# Reading a nanobody interface with a DUF1508 protein, edit by edit

The target was a DUF1508 domain-containing protein from Flavobacteriaceae, possibly a single domain of a longer chain. The site considered here combined helical surface, strands near both ends of the chain and neighbouring loops.

Target sequence: MIKYFTDKSGNHAFKLESTNGNTLLESIPYTNKNDLEQVAATLNILVTKPLLFERKTNYKGEFLFMLKDDQGKVVGNSILYTSEAGMENGIKNLRNIVAPNTTSKP

Starting nanobody (VHH) sequence: EVQLLESGGGEVQPGGSLRLSCAASGFTFSKAYMSWYRQAPGKQREWVSTIFIKGRTYYAESVKGRFTISRDNAKNTLYLQMSSLRAEDTAVYYCAKLVLIFDDDIITLITYWGQGTLVTVKP

Every structure and binding outcome below was computed, and none was measured. Residues are numbered sequentially along each chain, with no antibody numbering scheme. Each design placed an edit on the current lead, meaning the best design up to that point, and was compared with it.

## 1. I106E

The I106E variant looked, in prediction, like a worse binder than the current lead, the starting nanobody. The edit replaced hydrophobic Ile106, in the binder's third complementarity-determining region (CDR3), with a negatively charged glutamate. Neither version could be placed reliably on the target, so no particular contact accounted for the loss. Ile106 stayed.

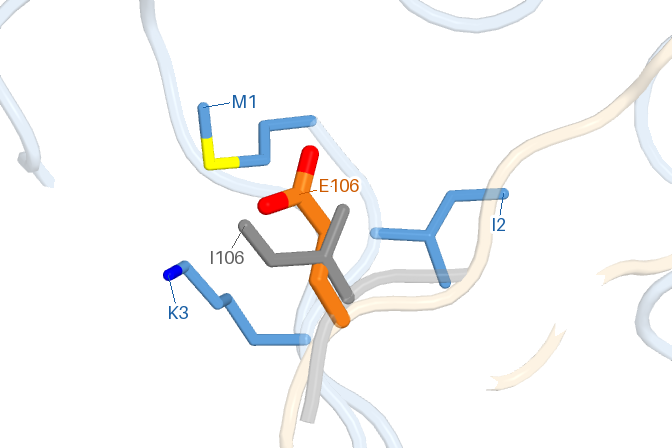
The I106E edit is shown with target Met1, Ile2 and Lys3, with the old side chain in gray, the new one in orange and target residues in blue. Throughout, dashed lines are the polar contacts of just the one model drawn; the text goes by what most predictions agree on, which may be fewer bonds.

## 2. I107E

The predicted affinity conferred by I107E trailed that of the current lead. The binding geometry was uncertain before and after this CDR3 edit. A carboxylate is costly to remove from water, so one possible reading was that the position needed a nonpolar side chain. The edit was dropped.

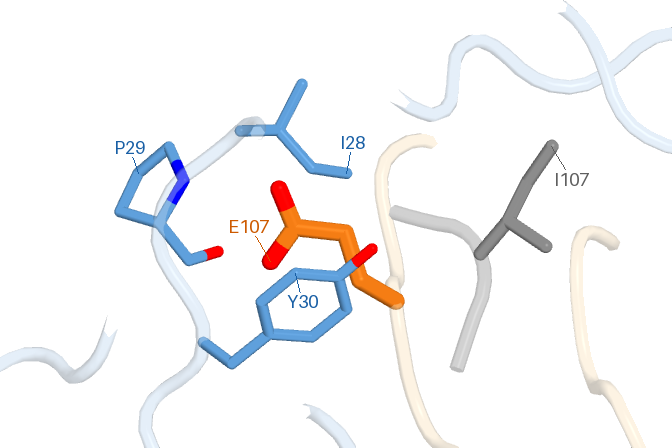
The I107E edit is shown with target Ile28, Pro29 and Tyr30, with the old binder laid onto the new pose.

## 3. I107V

The I107V form of the binder was predicted to grip the target less tightly than the current lead. Valine kept the branched, nonpolar character of Ile107 but was shorter by a carbon. Reach may therefore have mattered as well as hydrophobicity, although there was no dependable pose to confirm it. Isoleucine was retained.

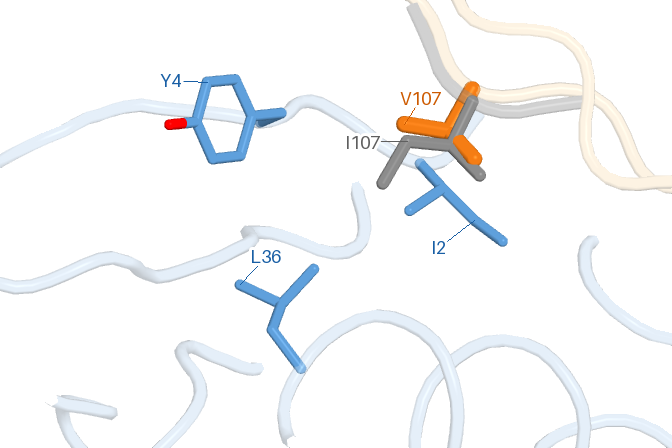
The I107V edit appears with target Ile2, Tyr4 and Leu36.

## 4. L100R

The L100R variant was expected to associate with the target less readily than the current lead. Arginine put a long, positively charged side chain in place of CDR3 Leu100. With neither complex modelled confidently, the effects of charge and size could not be separated. The edit was set aside.

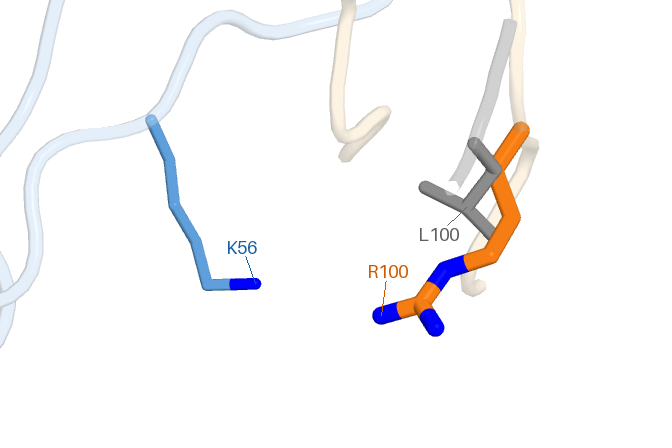
The L100R edit is drawn with target Lys56, with the old binder superimposed on the new pose.

## 5. L100F

For L100F, the computed result was a loss of binding relative to the current lead. Phenylalanine kept this binder position hydrophobic while adding a broad, rigid ring. The pose remained unresolved, but the losses with both phenylalanine and arginine suggested that extra bulk was unwelcome. The lead was unchanged.

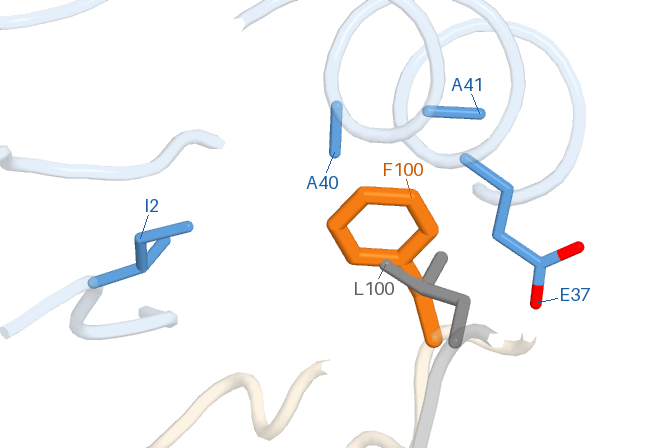
The L100F edit is shown with target Ile2, Glu37, Ala40 and Ala41.

## 6. I107M

For I107M, the model expected binding to hold at about the level of the current lead. Unlike the lead, this design had a well-defined pose. Binder Met107 made a backbone-to-backbone hydrogen bond with target Ile2 and rested against target Ile2, Tyr4, Phe14, Leu36 and Ala40.

This largely hydrophobic patch offered an explanation for all the edits at the position: methionine and isoleucine could plausibly fill it, whereas valine was too short and glutamate too polar. A clearer pose did not amount to better predicted binding, however, and Ile107 remained.

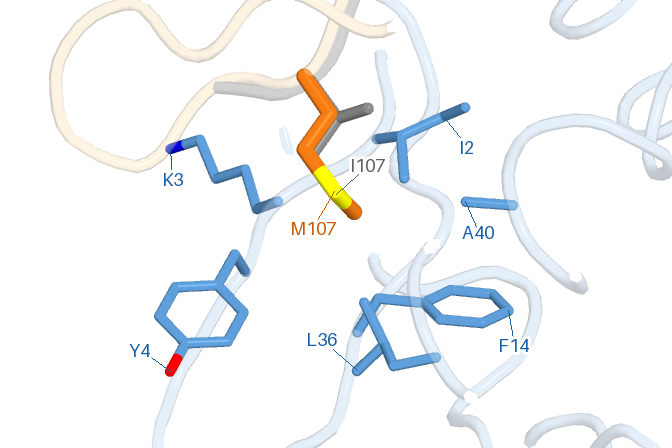
The I107M edit appears with target Ile2, Lys3, Tyr4, Phe14, Leu36 and Ala40.

## 7. F102R

The F102R variant looked like a worse binder than the current lead in the model. Arginine exchanged the aromatic ring of CDR3 Phe102 for a flexible chain ending in a flat, charged group. No trustworthy pose was available to explain the result, and the edit was not kept.

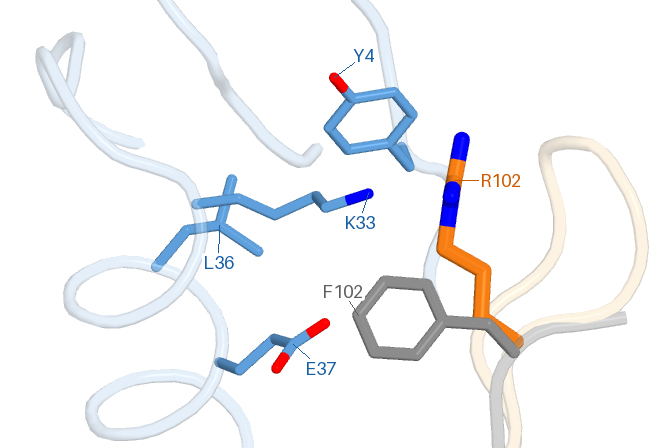
The F102R edit is drawn with target Tyr4, Lys33, Leu36 and Glu37.

## 8. F102K

The computed affinity with F102K fell short of that of the current lead. Lysine, like arginine, offered a hydrocarbon stem tipped with a positive charge. Its contacts were equally uncertain, but the two results suggested that such a stem was a poor substitute for a ring. The binder kept Phe102.

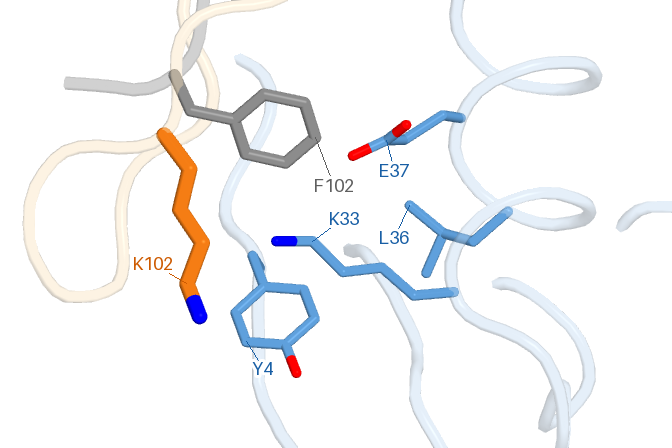
The F102K edit is shown with target Tyr4, Lys33, Leu36 and Glu37.

## 9. Y33R

The Y33R form was predicted to hold the target less tightly than the current lead. Tyr33, in the binder's CDR1, provided an aromatic face and a hydroxyl able to donate or accept hydrogen bonds. Arginine altered both shape and charge, and without a settled pose the loss could not be assigned to either. Tyrosine stayed.

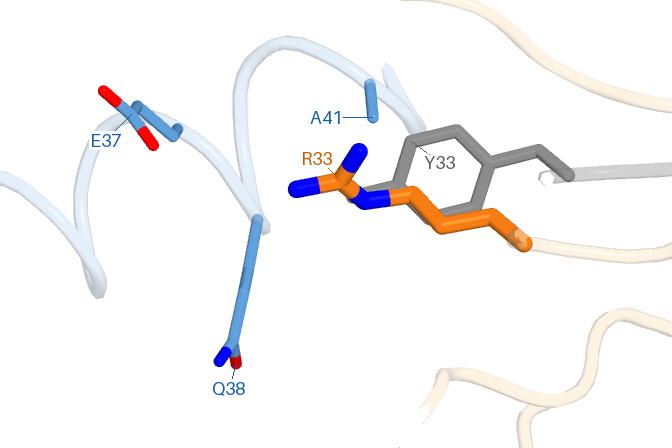
The Y33R edit appears with target Glu37, Gln38 and Ala41.

## 10. R56Y

The R56Y variant was expected to associate about as readily as the current lead. Replacing CDR2 Arg56 with tyrosine removed a positive charge but preserved a large side chain capable of hydrogen bonding. That may have made the exchange tolerable, though neither design yielded reliable contacts. With no gain, Arg56 was retained.

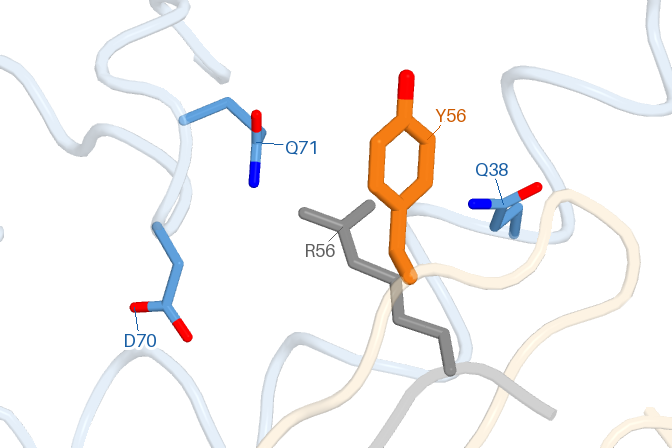
The R56Y edit is drawn with target Gln38, Asp70 and Gln71.

## 11. F102G

The prediction for F102G was a loss of binding relative to the current lead. Glycine removed the side chain altogether and gave the CDR3 backbone more freedom. The pose was again uncertain, but positive charge could no longer explain every loss here. The common factor was removal of the aromatic ring, which the lead kept.

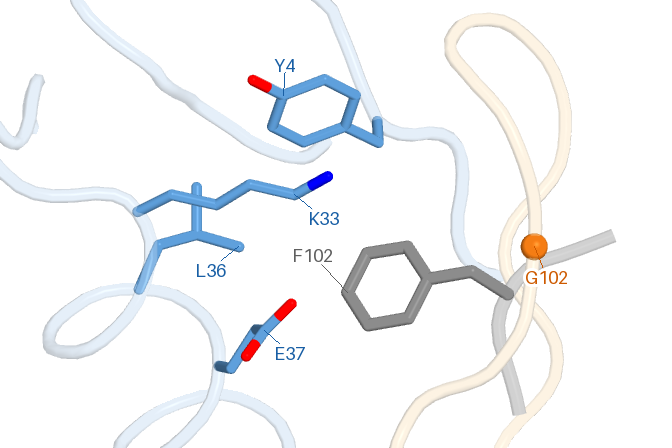
The F102G edit is shown with target Tyr4, Lys33, Leu36 and Glu37.

## 12. L100E

For L100E, the model expected binding to fall below that of the current lead. Both a negative and a positive charge had now fared poorly at binder position 100, as had a large ring. This pointed toward a modestly sized nonpolar residue, an inference made without a credible pose. The edit was discarded.

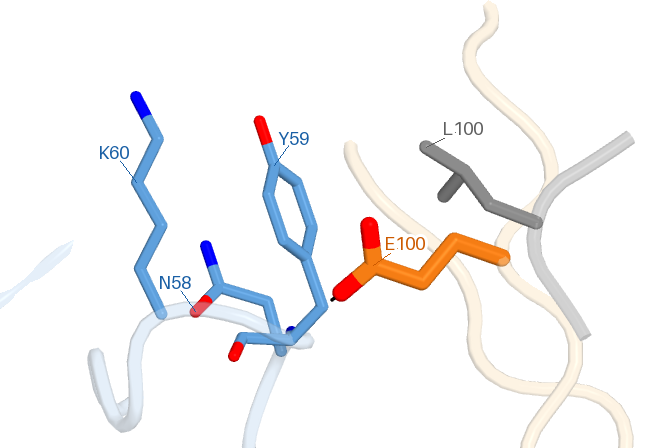
The L100E edit appears with target Asn58, Tyr59 and Lys60, with the old binder overlaid on the new pose.

## 13. F52L

The F52L variant looked, in prediction, like a far better binder than the current lead. With Phe52 in CDR2, the lead had lacked a convincing placement. With Leu52, the complex was well defined, and the new side chain lay against Gln38 and Thr42 on a target helix.

Leucine preserved hydrophobic character in a smaller, more adaptable shape. It may have let CDR2 settle against a helix that the ring had obstructed, although the uncertain earlier pose could not establish a clash. F52L was carried forward as the current lead.

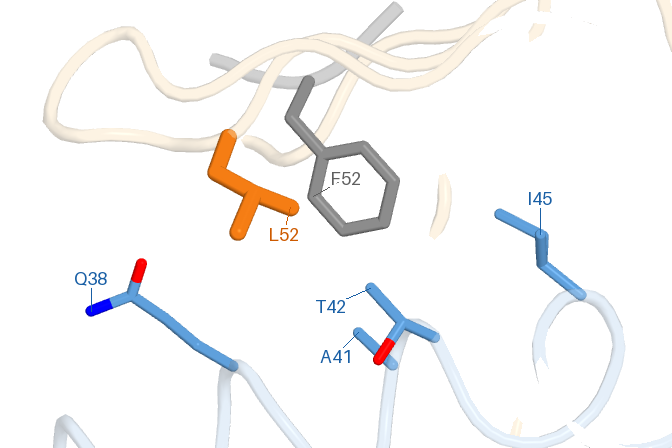
The F52L edit is drawn with target Gln38, Ala41, Thr42 and Ile45.

## 14. I106E on the F52L background

The predicted affinity conferred by I106E trailed that of the current lead, which now carried F52L. Binder Ile106 had packed against target Met1, whereas Glu106 only grazed the target strand from Met1 to Tyr4. Elsewhere, binder Asp105 gained a salt bridge to target Lys3, and binder Tyr112 met target Lys105.

Those additions apparently did not repay the loss of nonpolar packing against methionine. Glutamate had now been unfavourable on both backgrounds, and Ile106 stayed.

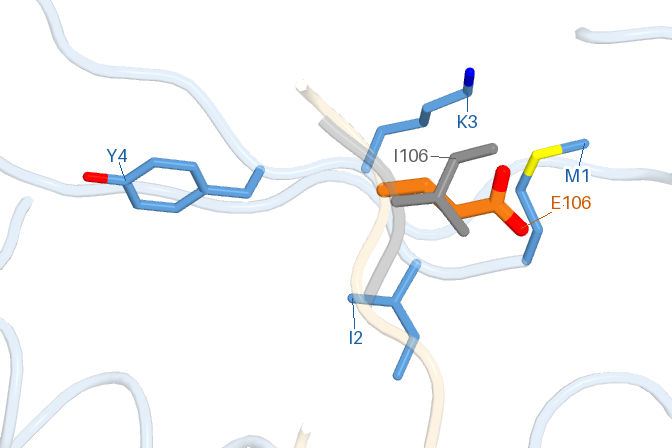
The I106E edit is shown with target Met1, Ile2, Lys3 and Tyr4.

## 15. L98I

The L98I form was predicted to grip the target about as tightly as the current lead. CDR3 Leu98 had only brushed target Ala41, and Ile98 made no consistent contact with the target. Moving the branch point of the side chain probably mattered little because so little contact was at stake. Leu98 was kept.

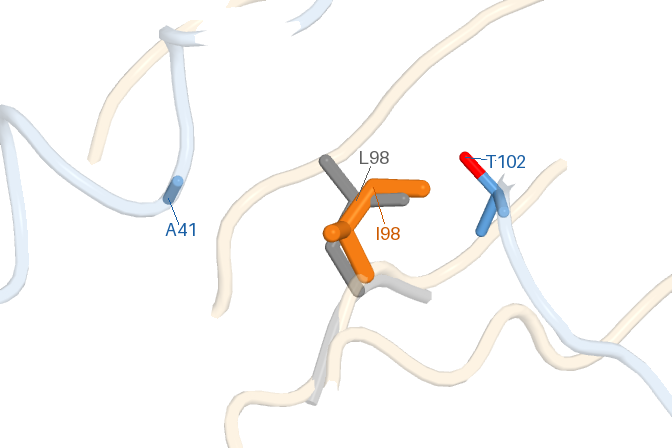
The L98I edit appears with target Ala41 and Thr102.

## 16. Y58M

The Y58M variant was expected to associate more readily than the current lead. In CDR2, both Tyr58 and Met58 leaned on target Thr42 and Asp70, while binder Leu52 lost its contact with target Thr42 after the edit.

The contacts alone did not explain the gain. Flexible methionine may have followed the surface between the target's helix and loop better than a rigid ring did. The edit was kept, making F52L/Y58M the current lead.

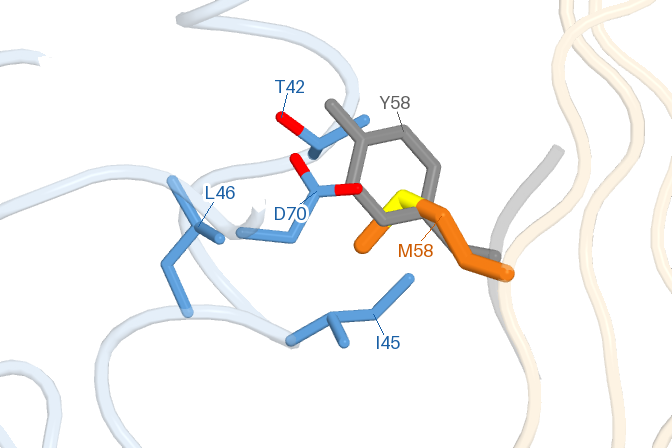
The Y58M edit is drawn with target Thr42, Ile45, Leu46 and Asp70.

## 17. L100V

For L100V, the computed result was a gain in binding over the current lead. Binder Leu100 had touched target Glu37, Ala40 and Ala41, and the shorter Val100 kept Glu37 and Ala41 while giving up Ala40. Meanwhile, binder Tyr33 gained a hydrogen bond and packing with target Glu37, and Trp47 in the binder's framework came against target Lys49.

A compact side chain may have allowed the surrounding binder surface to sit closer to the helix. That reading also fitted the earlier losses with arginine, phenylalanine and glutamate, all larger or charged, although those were made on the starting sequence. L100V was carried forward.

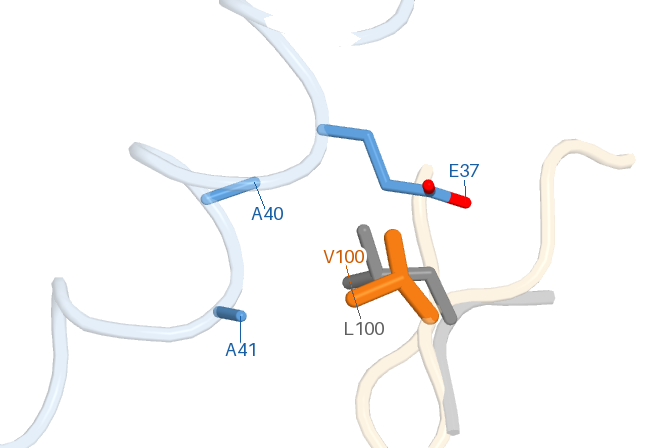
The L100V edit is shown with target Glu37, Ala40 and Ala41.

## The resulting complex

The best design in the series was F52L/Y58M/L100V. It was predicted to bind far better than the starting nanobody, and its interface was modelled with confidence.

Final sequence: EVQLLESGGGEVQPGGSLRLSCAASGFTFSKAYMSWYRQAPGKQREWVSTILIKGRTMYAESVKGRFTISRDNAKNTLYLQMSSLRAEDTAVYYCAKLVVIFDDDIITLITYWGQGTLVTVKP

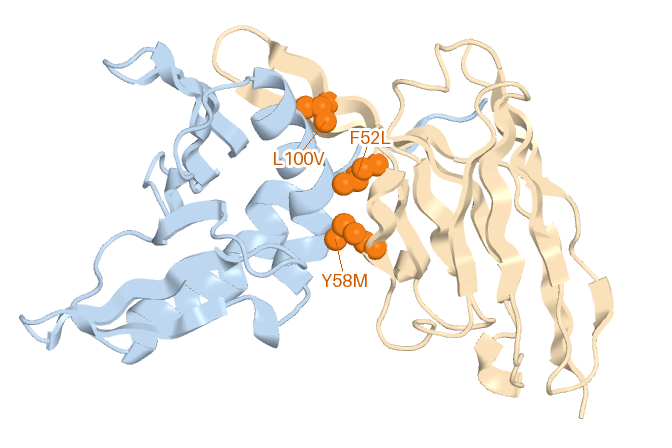
The whole final complex is shown with the target in pale blue, the binder in pale orange and the side chains changed by F52L/Y58M/L100V as orange spheres.

## What this target wants from a binder

Against the target helix bearing Glu37 to Ile45, the predictions favoured compact or flexible nonpolar side chains at binder positions 52, 58 and 100. In the final complex, Leu52, whose introduction gave the largest predicted gain, touched target Gln38 and once again Thr42. Binder Met58 lay against target Thr42, Ile45 and Asp70, and binder Val100 covered target Glu37 and Ala41. An aromatic ring was less favourable at each of these positions.

Rings were preferred at binder positions 33 and 102. Tyr33 packed along target Glu37, Gln38 and Ala41 and hydrogen-bonded to Glu37, while Phe102 spanned target Tyr4, Lys33, Leu36 and Glu37. Basic replacements fared worse at both, so an acidic neighbour was not sufficient reason to add a positive charge.

Along the target's first strand, the predictions favoured backbone pairing supported by hydrophobic side chains. Binder Asp105 and Ile107 made backbone hydrogen bonds with target Tyr4 and Ile2, respectively, and Asp105 also formed a salt bridge with target Lys3. Binder Ile106 rested on target Met1 and Lys3, and Ile107 on target Ile2 and Tyr4. Methionine served about equally well at position 107.

Binder Arg56 formed a salt bridge with target Asp70 and a hydrogen bond with Gln71, although tyrosine had been tolerated there in the starting sequence. Position 98 accepted leucine or isoleucine. Binder Trp47, Leu109, Tyr112 and Trp113 added further packing but, like Asp105, were never varied, so their preferences remained unknown.

Overall, the predictions favoured a binder with leucine at 52, methionine at 58, valine at 100, aromatic residues at 33 and 102, and substantial aliphatic residues at 106 and 107. They argued against bulk or charge at 100, loss of the rings at 33 and 102, glutamate at 106 or 107, and a shorter side chain at 107.